How does a protein grip a surface that is part grease and part exposed backbone? The target here, a DUF3081 domain-containing protein from Gammaproteobacteria, presents a helix studded with leucine and phenylalanine beside a polar loop. A binder has to cover the oily side chains while finding partners for any polar groups it takes away from water.

The target sequence is: MSLSQHLFVFNHVLSKGKKHDDKYHLDGLTAWHDIDGYTCYLGYRDLVMTLMFHGRFSYEYQDRIVYNDFNSLVMGIFRRLSSNSIVG

The starting binder is a nanobody: EVQLVESGGGLVQAGGSLRLSCAASGSISNIFQQRWYRQAPGKQRELVASIFQAGVTVYVDSVKGRFTISRDNAENTLYLQMNSLKPEDTAVYYCWDFDLSEGLAYYWGQGTQVTVSS

Here is the predicted structure of the unmutated complex.
Amino acid sequence: MSLSQHLFVFNHVLSKGKKHDDKYHLDGLTAWHDIDGYTCYLGYRDLVMTLMFHGRFSYEYQDRIVYNDFNSLVMGIFRRLSSNSIVG
Amino acid sequence: EVQLVESGGGLVQAGGSLRLSCAASGSISNIFQQRWYRQAPGKQRELVASIFQAGVTVYVDSVKGRFTISRDNAENTLYLQMNSLKPEDTAVYYCWDFDLSEGLAYYWGQGTQVTVSS
Repeated sequence: MSLSQHLFVFNHVLSKGKKHDDKYHLDGLTAWHDIDGYTCYLGYRDLVMTLMFHGRFSYEYQDRIVYNDFNSLVMGIFRRLSSNSIVG
Repeated sequence: EVQLVESGGGLVQAGGSLRLSCAASGSISNIFQQRWYRQAPGKQRELVASIFQAGVTVYVDSVKGRFTISRDNAENTLYLQMNSLKPEDTAVYYCWDFDLSEGLAYYWGQGTQVTVSS
């Protein structure tokens, strides 16, 4: 799963998510950015993916199950939006 | 390759307005984020405003309520509407684009001068 696919899902959460406490929430995902919009974040439970302006990223999590669920959720959203595929 | 070209700068009296444009030469099909920066003489380049593809905007405190960032997707053009201009807004203004197409590329414009006289 590429960084560009994650950024695509980040944009989707910003577009369709409910804003609460300076973060956007959709389908268990949280998207937010720093004060100047330089660094962006995608969160799921205790997992935080940091998206940097150089196209680099990192993950912080404690539980591999959470990481796998996050990847499945993000990929599922990406596939629905990019191909209109419903079955996944 | 994408090139960004700013326009709309100039000399204006304090309290006046200017509209900056940033036109992209080339194909931009999947924008993640666009920004305006400015650099005053002897100072570091600073962020002014940002817009995400979703239309979410971010402004620095010194321009909130006076400046508006916007994008025309049909014209592939980024704008900065600057109202109630102050002498401290004098700077070279740069546009910046982070594009998901073409392998996660970012581009800088060459800049346009804005001078606000008292």

Residues are numbered sequentially along each chain, with no antibody numbering scheme. Every structure is computed, and every effect on binding is a prediction from the modelled interface, not a measurement. Each mutant is built on the best design so far, which we call the template.

## Mutant 1: threonine at 35

The first substitution puts threonine in place of Arg35, a residue of the binder's CDR1 loop that rests against the target's Tyr38. Introduced into this binder, it is a predicted setback for binding.

Thr35 finds no lasting partner, and the binder's Ser50 loses its hydrogen bond to the backbone of target Asp36. Arginine's long chain can lie along an aromatic ring, and threonine is probably too short to reach. The template keeps its arginine.

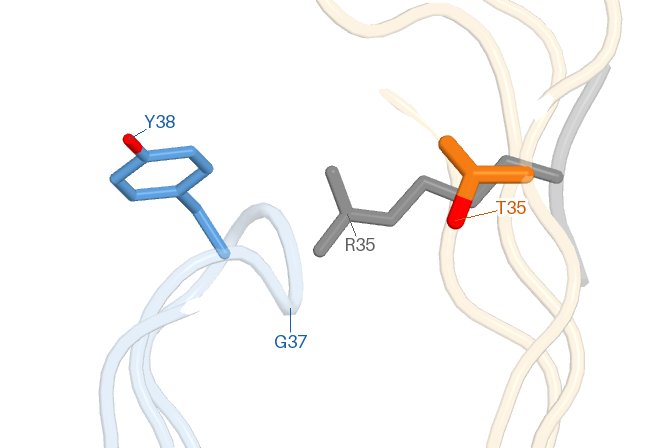
Threonine in place of Arg35 near target Gly37 and Tyr38, with the old side chain in gray, the new one in orange and the target's residues in blue. Only one of the repeated predictions is pictured each time, with dashes for its possible hydrogen bonds; the description keeps to bonds found in a majority of the models.

## Mutant 2: aspartate at 106

Over in CDR3, the binder's Tyr106 leans on the target's Phe53. With aspartate in its place, predicted affinity stays near that of the template.

Asp106 only grazes target His54. Trading an aromatic ring for a small charged group costs little, which suggests that the contact with Phe53 is dispensable. As with any tie, the template stays as it is.

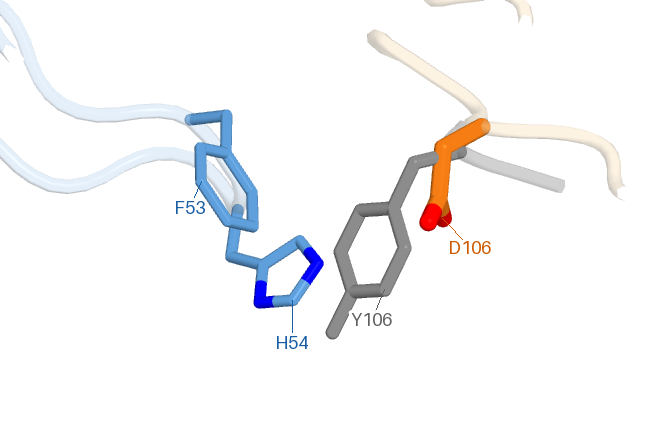
Aspartate in place of Tyr106, with target Phe53 and His54.

## Mutant 3: methionine at 106

Methionine in place of Tyr106 offers the ring's neighbor, target Phe53, a flexible, oily partner. This mutant is predicted to bind about as well.

Met106 keeps the contact with Phe53, while the hydrogen bond from binder Ser50 to target Asp36 drops out. Since that bond can vanish without an evident penalty, its loss is unlikely to explain the Thr35 result by itself.

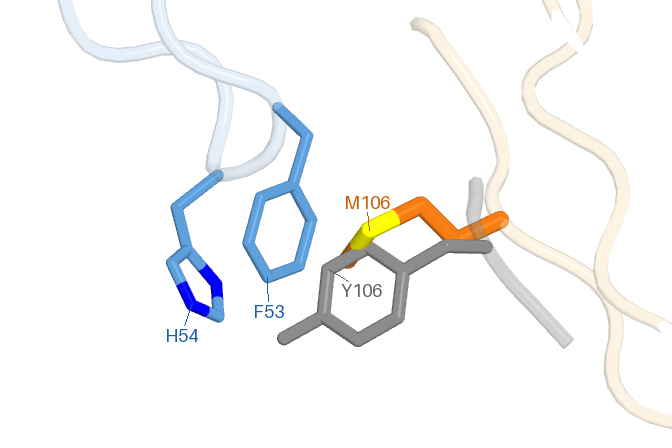
Methionine in place of Tyr106, beside target Phe53 and His54.

## Mutant 4: tyrosine at 98

Phe98, also in CDR3, sits against Leu7 of the target helix. Tyrosine in its place adds a hydroxyl to the ring, a change that is computed to be neutral for binding.

Tyr98 touches both Leu7 and Phe53 of the target. Elsewhere, the Ser50 hydrogen bond is lost and binder Leu100 parts from target Ser4. The ring probably does much the same job with or without its hydroxyl.

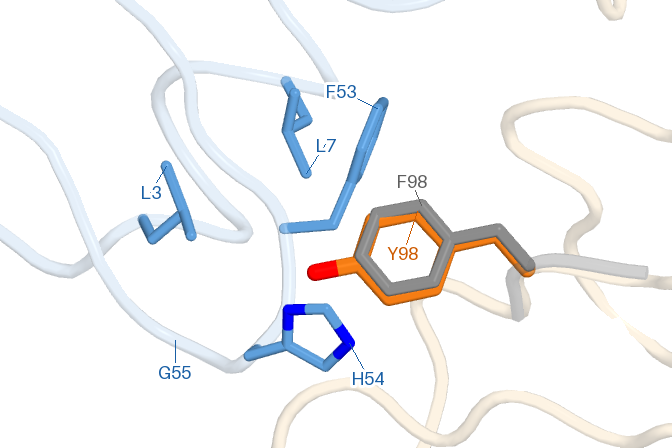
Tyrosine in place of Phe98, among target Leu3, Leu7, Phe53, His54 and Gly55.

## Mutant 5: tyrosine at 31

Next comes tyrosine in place of Ile31, a CDR1 residue that just brushes the target's Asn11. The template's predicted affinity is retained.

Tyr31 gets no better hold on Asn11. In CDR2, Gln53 stops nestling against target Asn11, and Val56 loses touch with target Tyr24. The added bulk seems to fall outside the interface.

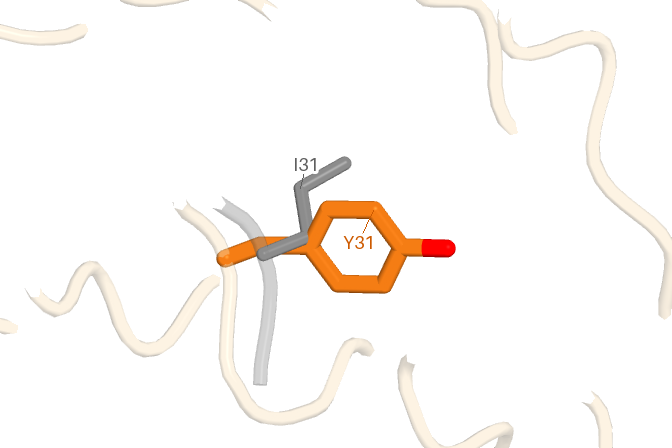
Tyrosine in place of Ile31, with no target residue close enough to draw.

## Mutant 6: phenylalanine at 31

Phenylalanine in place of Ile31 brings a purely hydrocarbon ring to the same glancing contact with target Asn11. The mutant is expected to bind about as well as the template.

Phe31 also skims Asn11, and binder Val56 again leaves target Tyr24. Hydroxyl or not, a ring here apparently has little to cover.

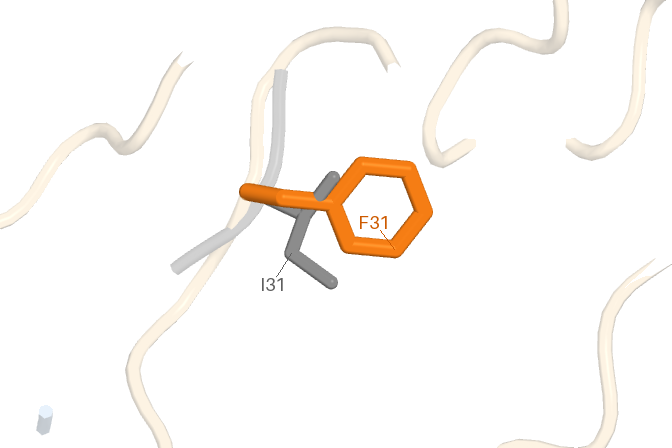
Phenylalanine in place of Ile31, with no target residue in close range.

## Mutant 7: glycine at 52

The binder's Phe52, in CDR2, lies between Phe10 and Leu14 of the target helix and His33 and Cys40 of the target's strands. Putting glycine in its place is a large predicted setback.

The mutant can no longer be placed on the target with confidence, so there are no new contacts to read. Removing the side chain presumably empties a largely nonpolar pocket, and glycine may loosen the loop as well.

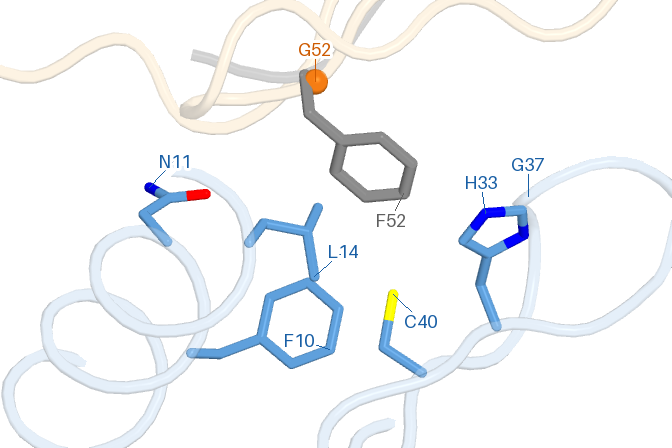
Glycine in place of Phe52, laid onto the earlier design's pose, with target Phe10, Leu14, His33 and Cys40.

## Mutant 8: serine at 52

Serine in place of Phe52 presents a small polar side chain to the ring's partners, target Phe10, Leu14, His33 and Cys40. Predicted affinity falls far below the template's.

Again no reliable bound arrangement emerges. Serine lacks glycine's unusual backbone freedom, so the missing ring is the likelier cause in both cases.

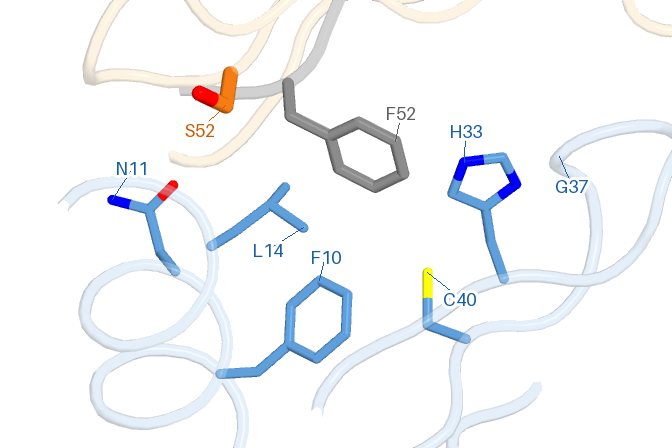
Serine in place of Phe52, shown with target Phe10, Leu14, His33 and Cys40.

## Mutant 9: arginine at 106

Arginine in place of Tyr106 brings a positive charge to the spot where the ring meets target Phe53. This mutant is modelled to bind about as well.

Arg106 forms a hydrogen bond to the backbone of Phe53, while binder Leu100 loses contact with target Ser4. A new hydrogen bond need not be a gain, perhaps because water serves both partners equally well at the edge of an interface.

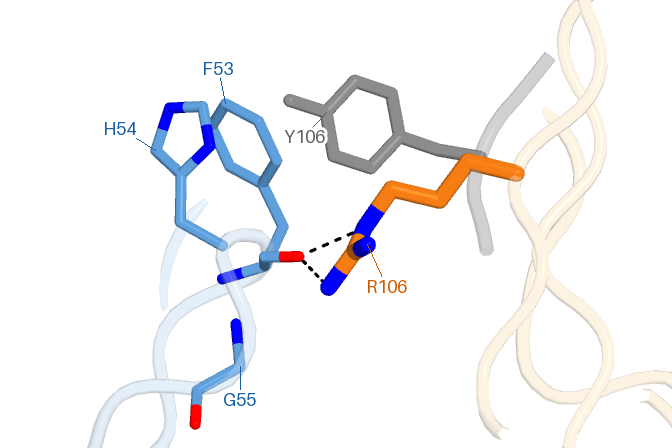
Arginine in place of Tyr106, near target Phe53, His54 and Gly55.

## Mutant 10: glycine at 31

Glycine in place of Ile31 removes the side chain at a position that only grazes target Asn11. In this binder, that is a neutral change for predicted binding.

Gly31 makes no consistent contact with the target. With large rings and no side chain at all faring alike, position 31 appears to contribute little.

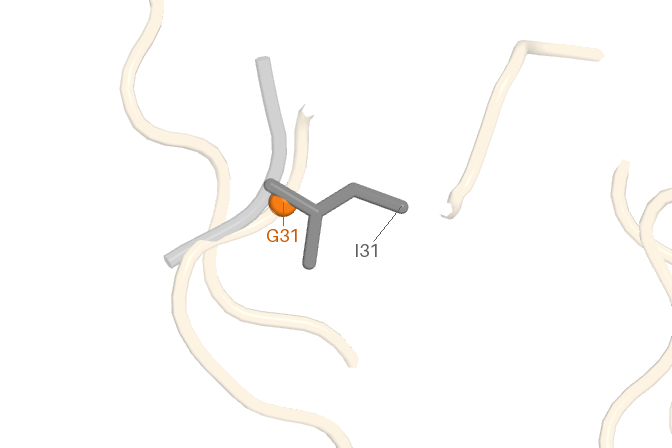
Glycine in place of Ile31, with no target residue near enough to show.

## Mutant 11: proline at 54

The binder's Ala54, in CDR2, rests on Leu14 and Ser15 of the target helix. With proline in its place, predicted affinity improves, and this mutant becomes the template.

Pro54 sits against Asn11 and Ser15. Target Asn11 also changes partners, losing its hydrogen bond and other contact with binder Gln53 and gaining a hydrogen bond to the backbone of binder Phe32. Proline restricts its own backbone, so it may hold CDR2 in a shape that suits the helix. The new bond could help too, but the two effects cannot be separated.

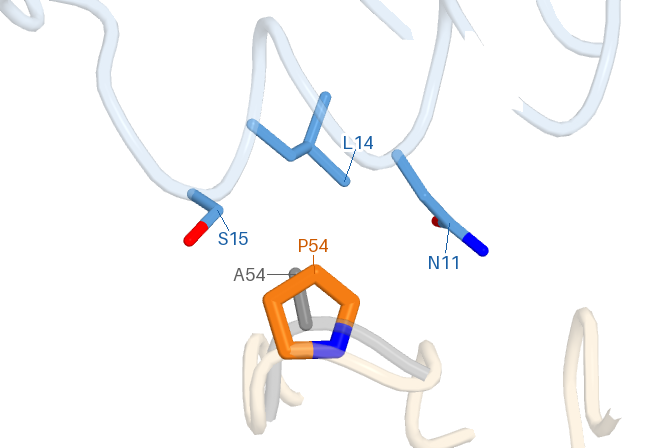
Proline in place of Ala54, against target Asn11, Leu14 and Ser15.

## Mutant 12: leucine at 54

Leucine in place of the new Pro54 brings a larger, more mobile side chain to target Asn11 and Ser15. The mutant is predicted to bind worse.

Leu54 touches only Ser15, and binder Gln53 recovers its hydrogen bond to Asn11. Extra hydrocarbon is evidently no replacement for proline, which fits the idea that its compact ring or backbone restraint is what counts. Pro54 stays.

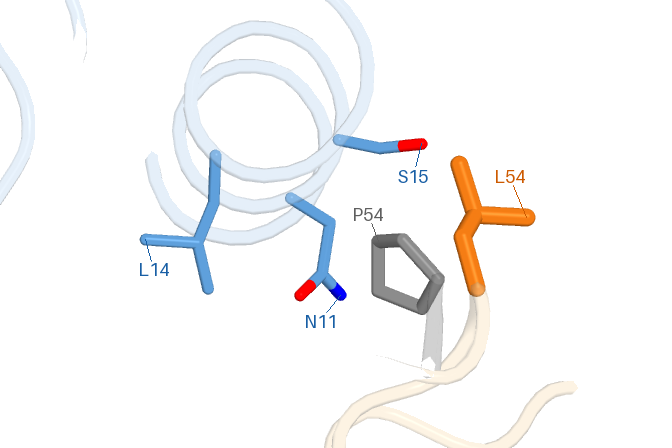
Leucine in place of Pro54, with target Asn11, Leu14 and Ser15.

## Mutant 13: leucine at 52

In the proline template, Phe52 still meets target Phe10, Leu14, His33 and Cys40. Leucine in its place keeps the position hydrophobic, and the substitution is a large setback for predicted binding.

How this mutant would sit on the target is left uncertain. Greasiness alone seems insufficient, perhaps because a shorter, branched chain cannot fill the space of a flat ring.

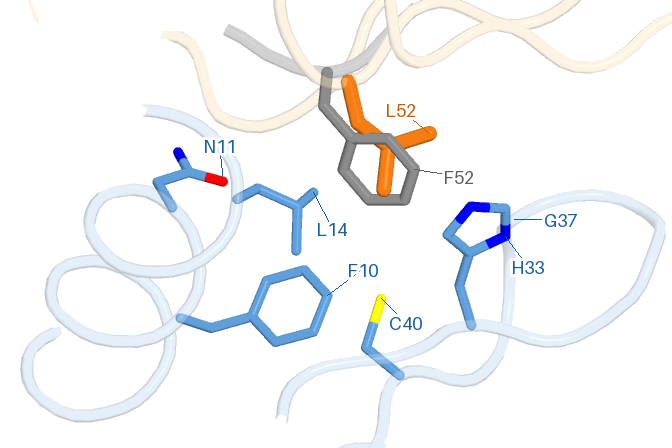
Leucine in place of Phe52, shown with target Phe10, Leu14, His33 and Cys40.

## Mutant 14: aspartate at 106, with Pro54

In the current template, Tyr106 makes only a faint contact with target His54. With aspartate in its place, computed affinity holds steady.

Asp106 has no persistent partner on the target. The tyrosine was doing little here, so there is probably little to lose.

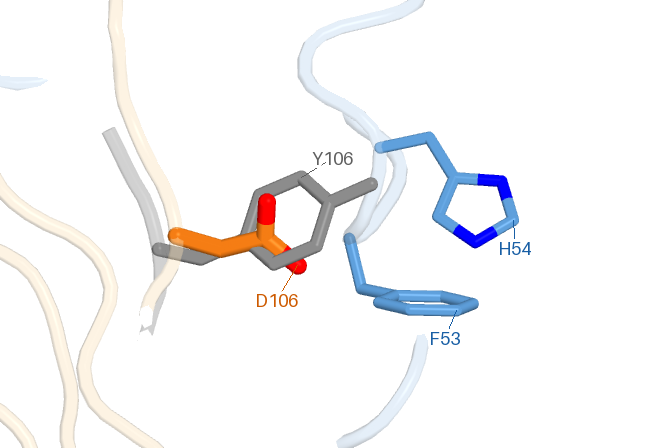
Aspartate in place of Tyr106 in the proline template, with target Phe53 and His54.

## Mutant 15: histidine at 52

Histidine in place of Phe52 offers a different flat ring to target Phe10, Leu14, His33 and Cys40. This mutant is predicted to bind far worse.

It too lacks a trustworthy bound structure. Histidine is smaller than phenylalanine, and its nitrogens are costly to bury without hydrogen-bond partners. Taken together, the substitutions here suggest that the pocket needs size, flatness and nonpolar character at once.

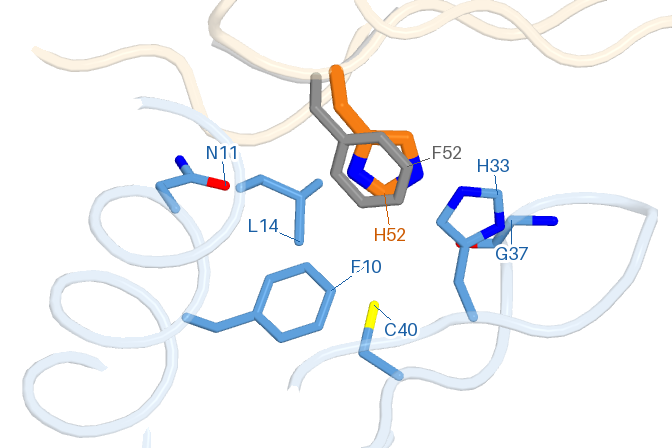
Histidine in place of Phe52, shown with target Phe10, Leu14, His33 and Cys40.

## Mutant 16: arginine at 106, with Pro54

Arginine now goes in place of Tyr106 in the proline template, where the ring just skims target His54. The predicted effect on binding is neutral.

Arg106 lies against both Phe53 and His54 of the target, to no clear benefit. A position that accepts either charge is probably open to solvent.

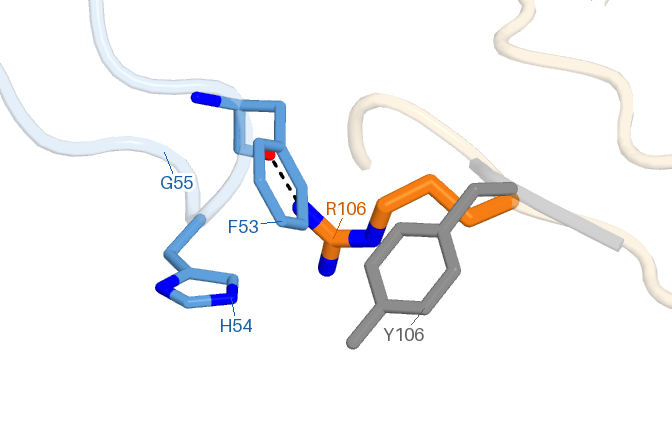
Arginine in place of Tyr106 in the proline template, near target Phe53, His54 and Gly55.

## Mutant 17: methionine at 98

The binder's Phe98 now touches both Leu7 and Phe53 of the target. With methionine in its place, predicted affinity is retained.

Met98 keeps Phe53 and lets go of Leu7. Unlike position 52, this spot seems content with a sizeable, mostly nonpolar side chain, aromatic or not. The template keeps Phe98.

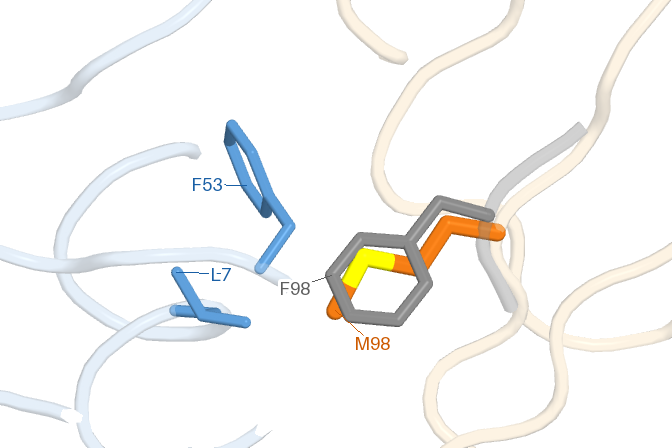
Methionine in place of Phe98, with target Leu7 and Phe53.

## Mutant 18: alanine at 58

Val58, in the binder's CDR2, presses against Asp36 in the target's polar loop. The mutant with alanine in its place is predicted to bind better, and it becomes the template.

Ala58 still touches Asp36, and the neighboring Tyr59 gains a backbone-to-backbone hydrogen bond with target Ile35. Trimming the branched side chain plausibly lets the two main chains come close enough to pair.

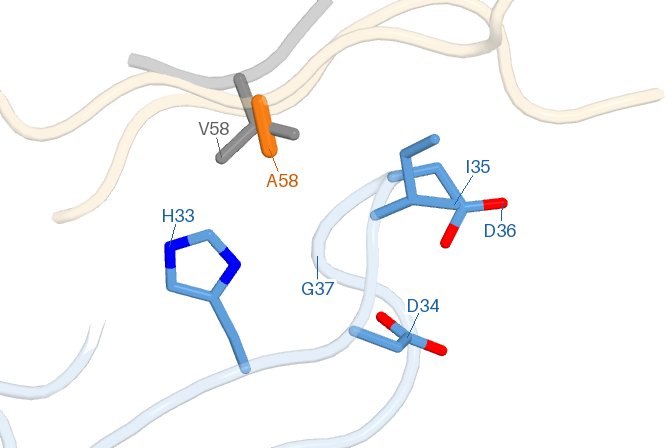
Alanine in place of Val58, beside target His33, Asp34, Ile35, Asp36 and Gly37.

## What this target wants

The best design carries proline in place of Ala54 and alanine in place of Val58. It is predicted to bind far better than the starting nanobody, with a confidently modelled interface.

Its sequence is: EVQLVESGGGLVQAGGSLRLSCAASGSISNIFQQRWYRQAPGKQRELVASIFQPGVTAYVDSVKGRFTISRDNAENTLYLQMNSLKPEDTAVYYCWDFDLSEGLAYYWGQGTQVTVSS

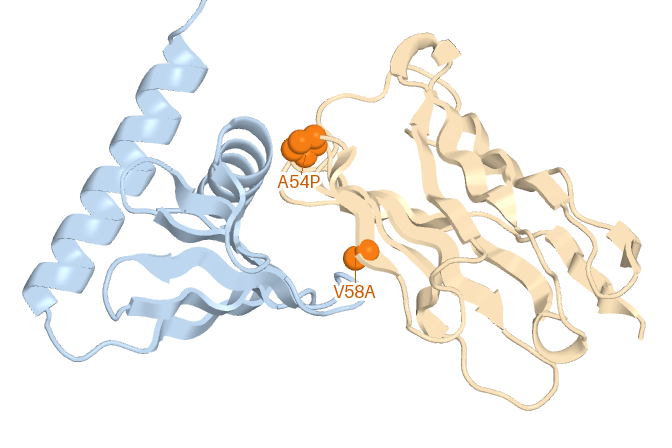
The final complex, with the target in pale blue, the binder in pale orange and the side chains that differ from the start as orange spheres.

Above all, the predictions favor phenylalanine at binder position 52, between the target's helix and strands. Binder Phe32, Val56, Leu100 and Leu104 cover more of the helix, though they were never varied. Position 98 accepts phenylalanine, tyrosine or methionine, and at 54 proline does better than alanine or leucine.

Along the target's polar loop, the predictions favor reach at binder position 35 and a small side chain at 58. In the final model, binder Gln33, Arg35, Ser50 and Tyr59 form hydrogen bonds to the backbone of target Gly37, Tyr38, Asp36 and Ile35, respectively.

The modelled results argue against smaller or more polar residues at 52, threonine at 35 and leucine at 54. Positions 31 and 106 tolerate everything tried and reward none of it, so added bulk or charge there looks less promising than a close fit against the helix and the loop's backbone.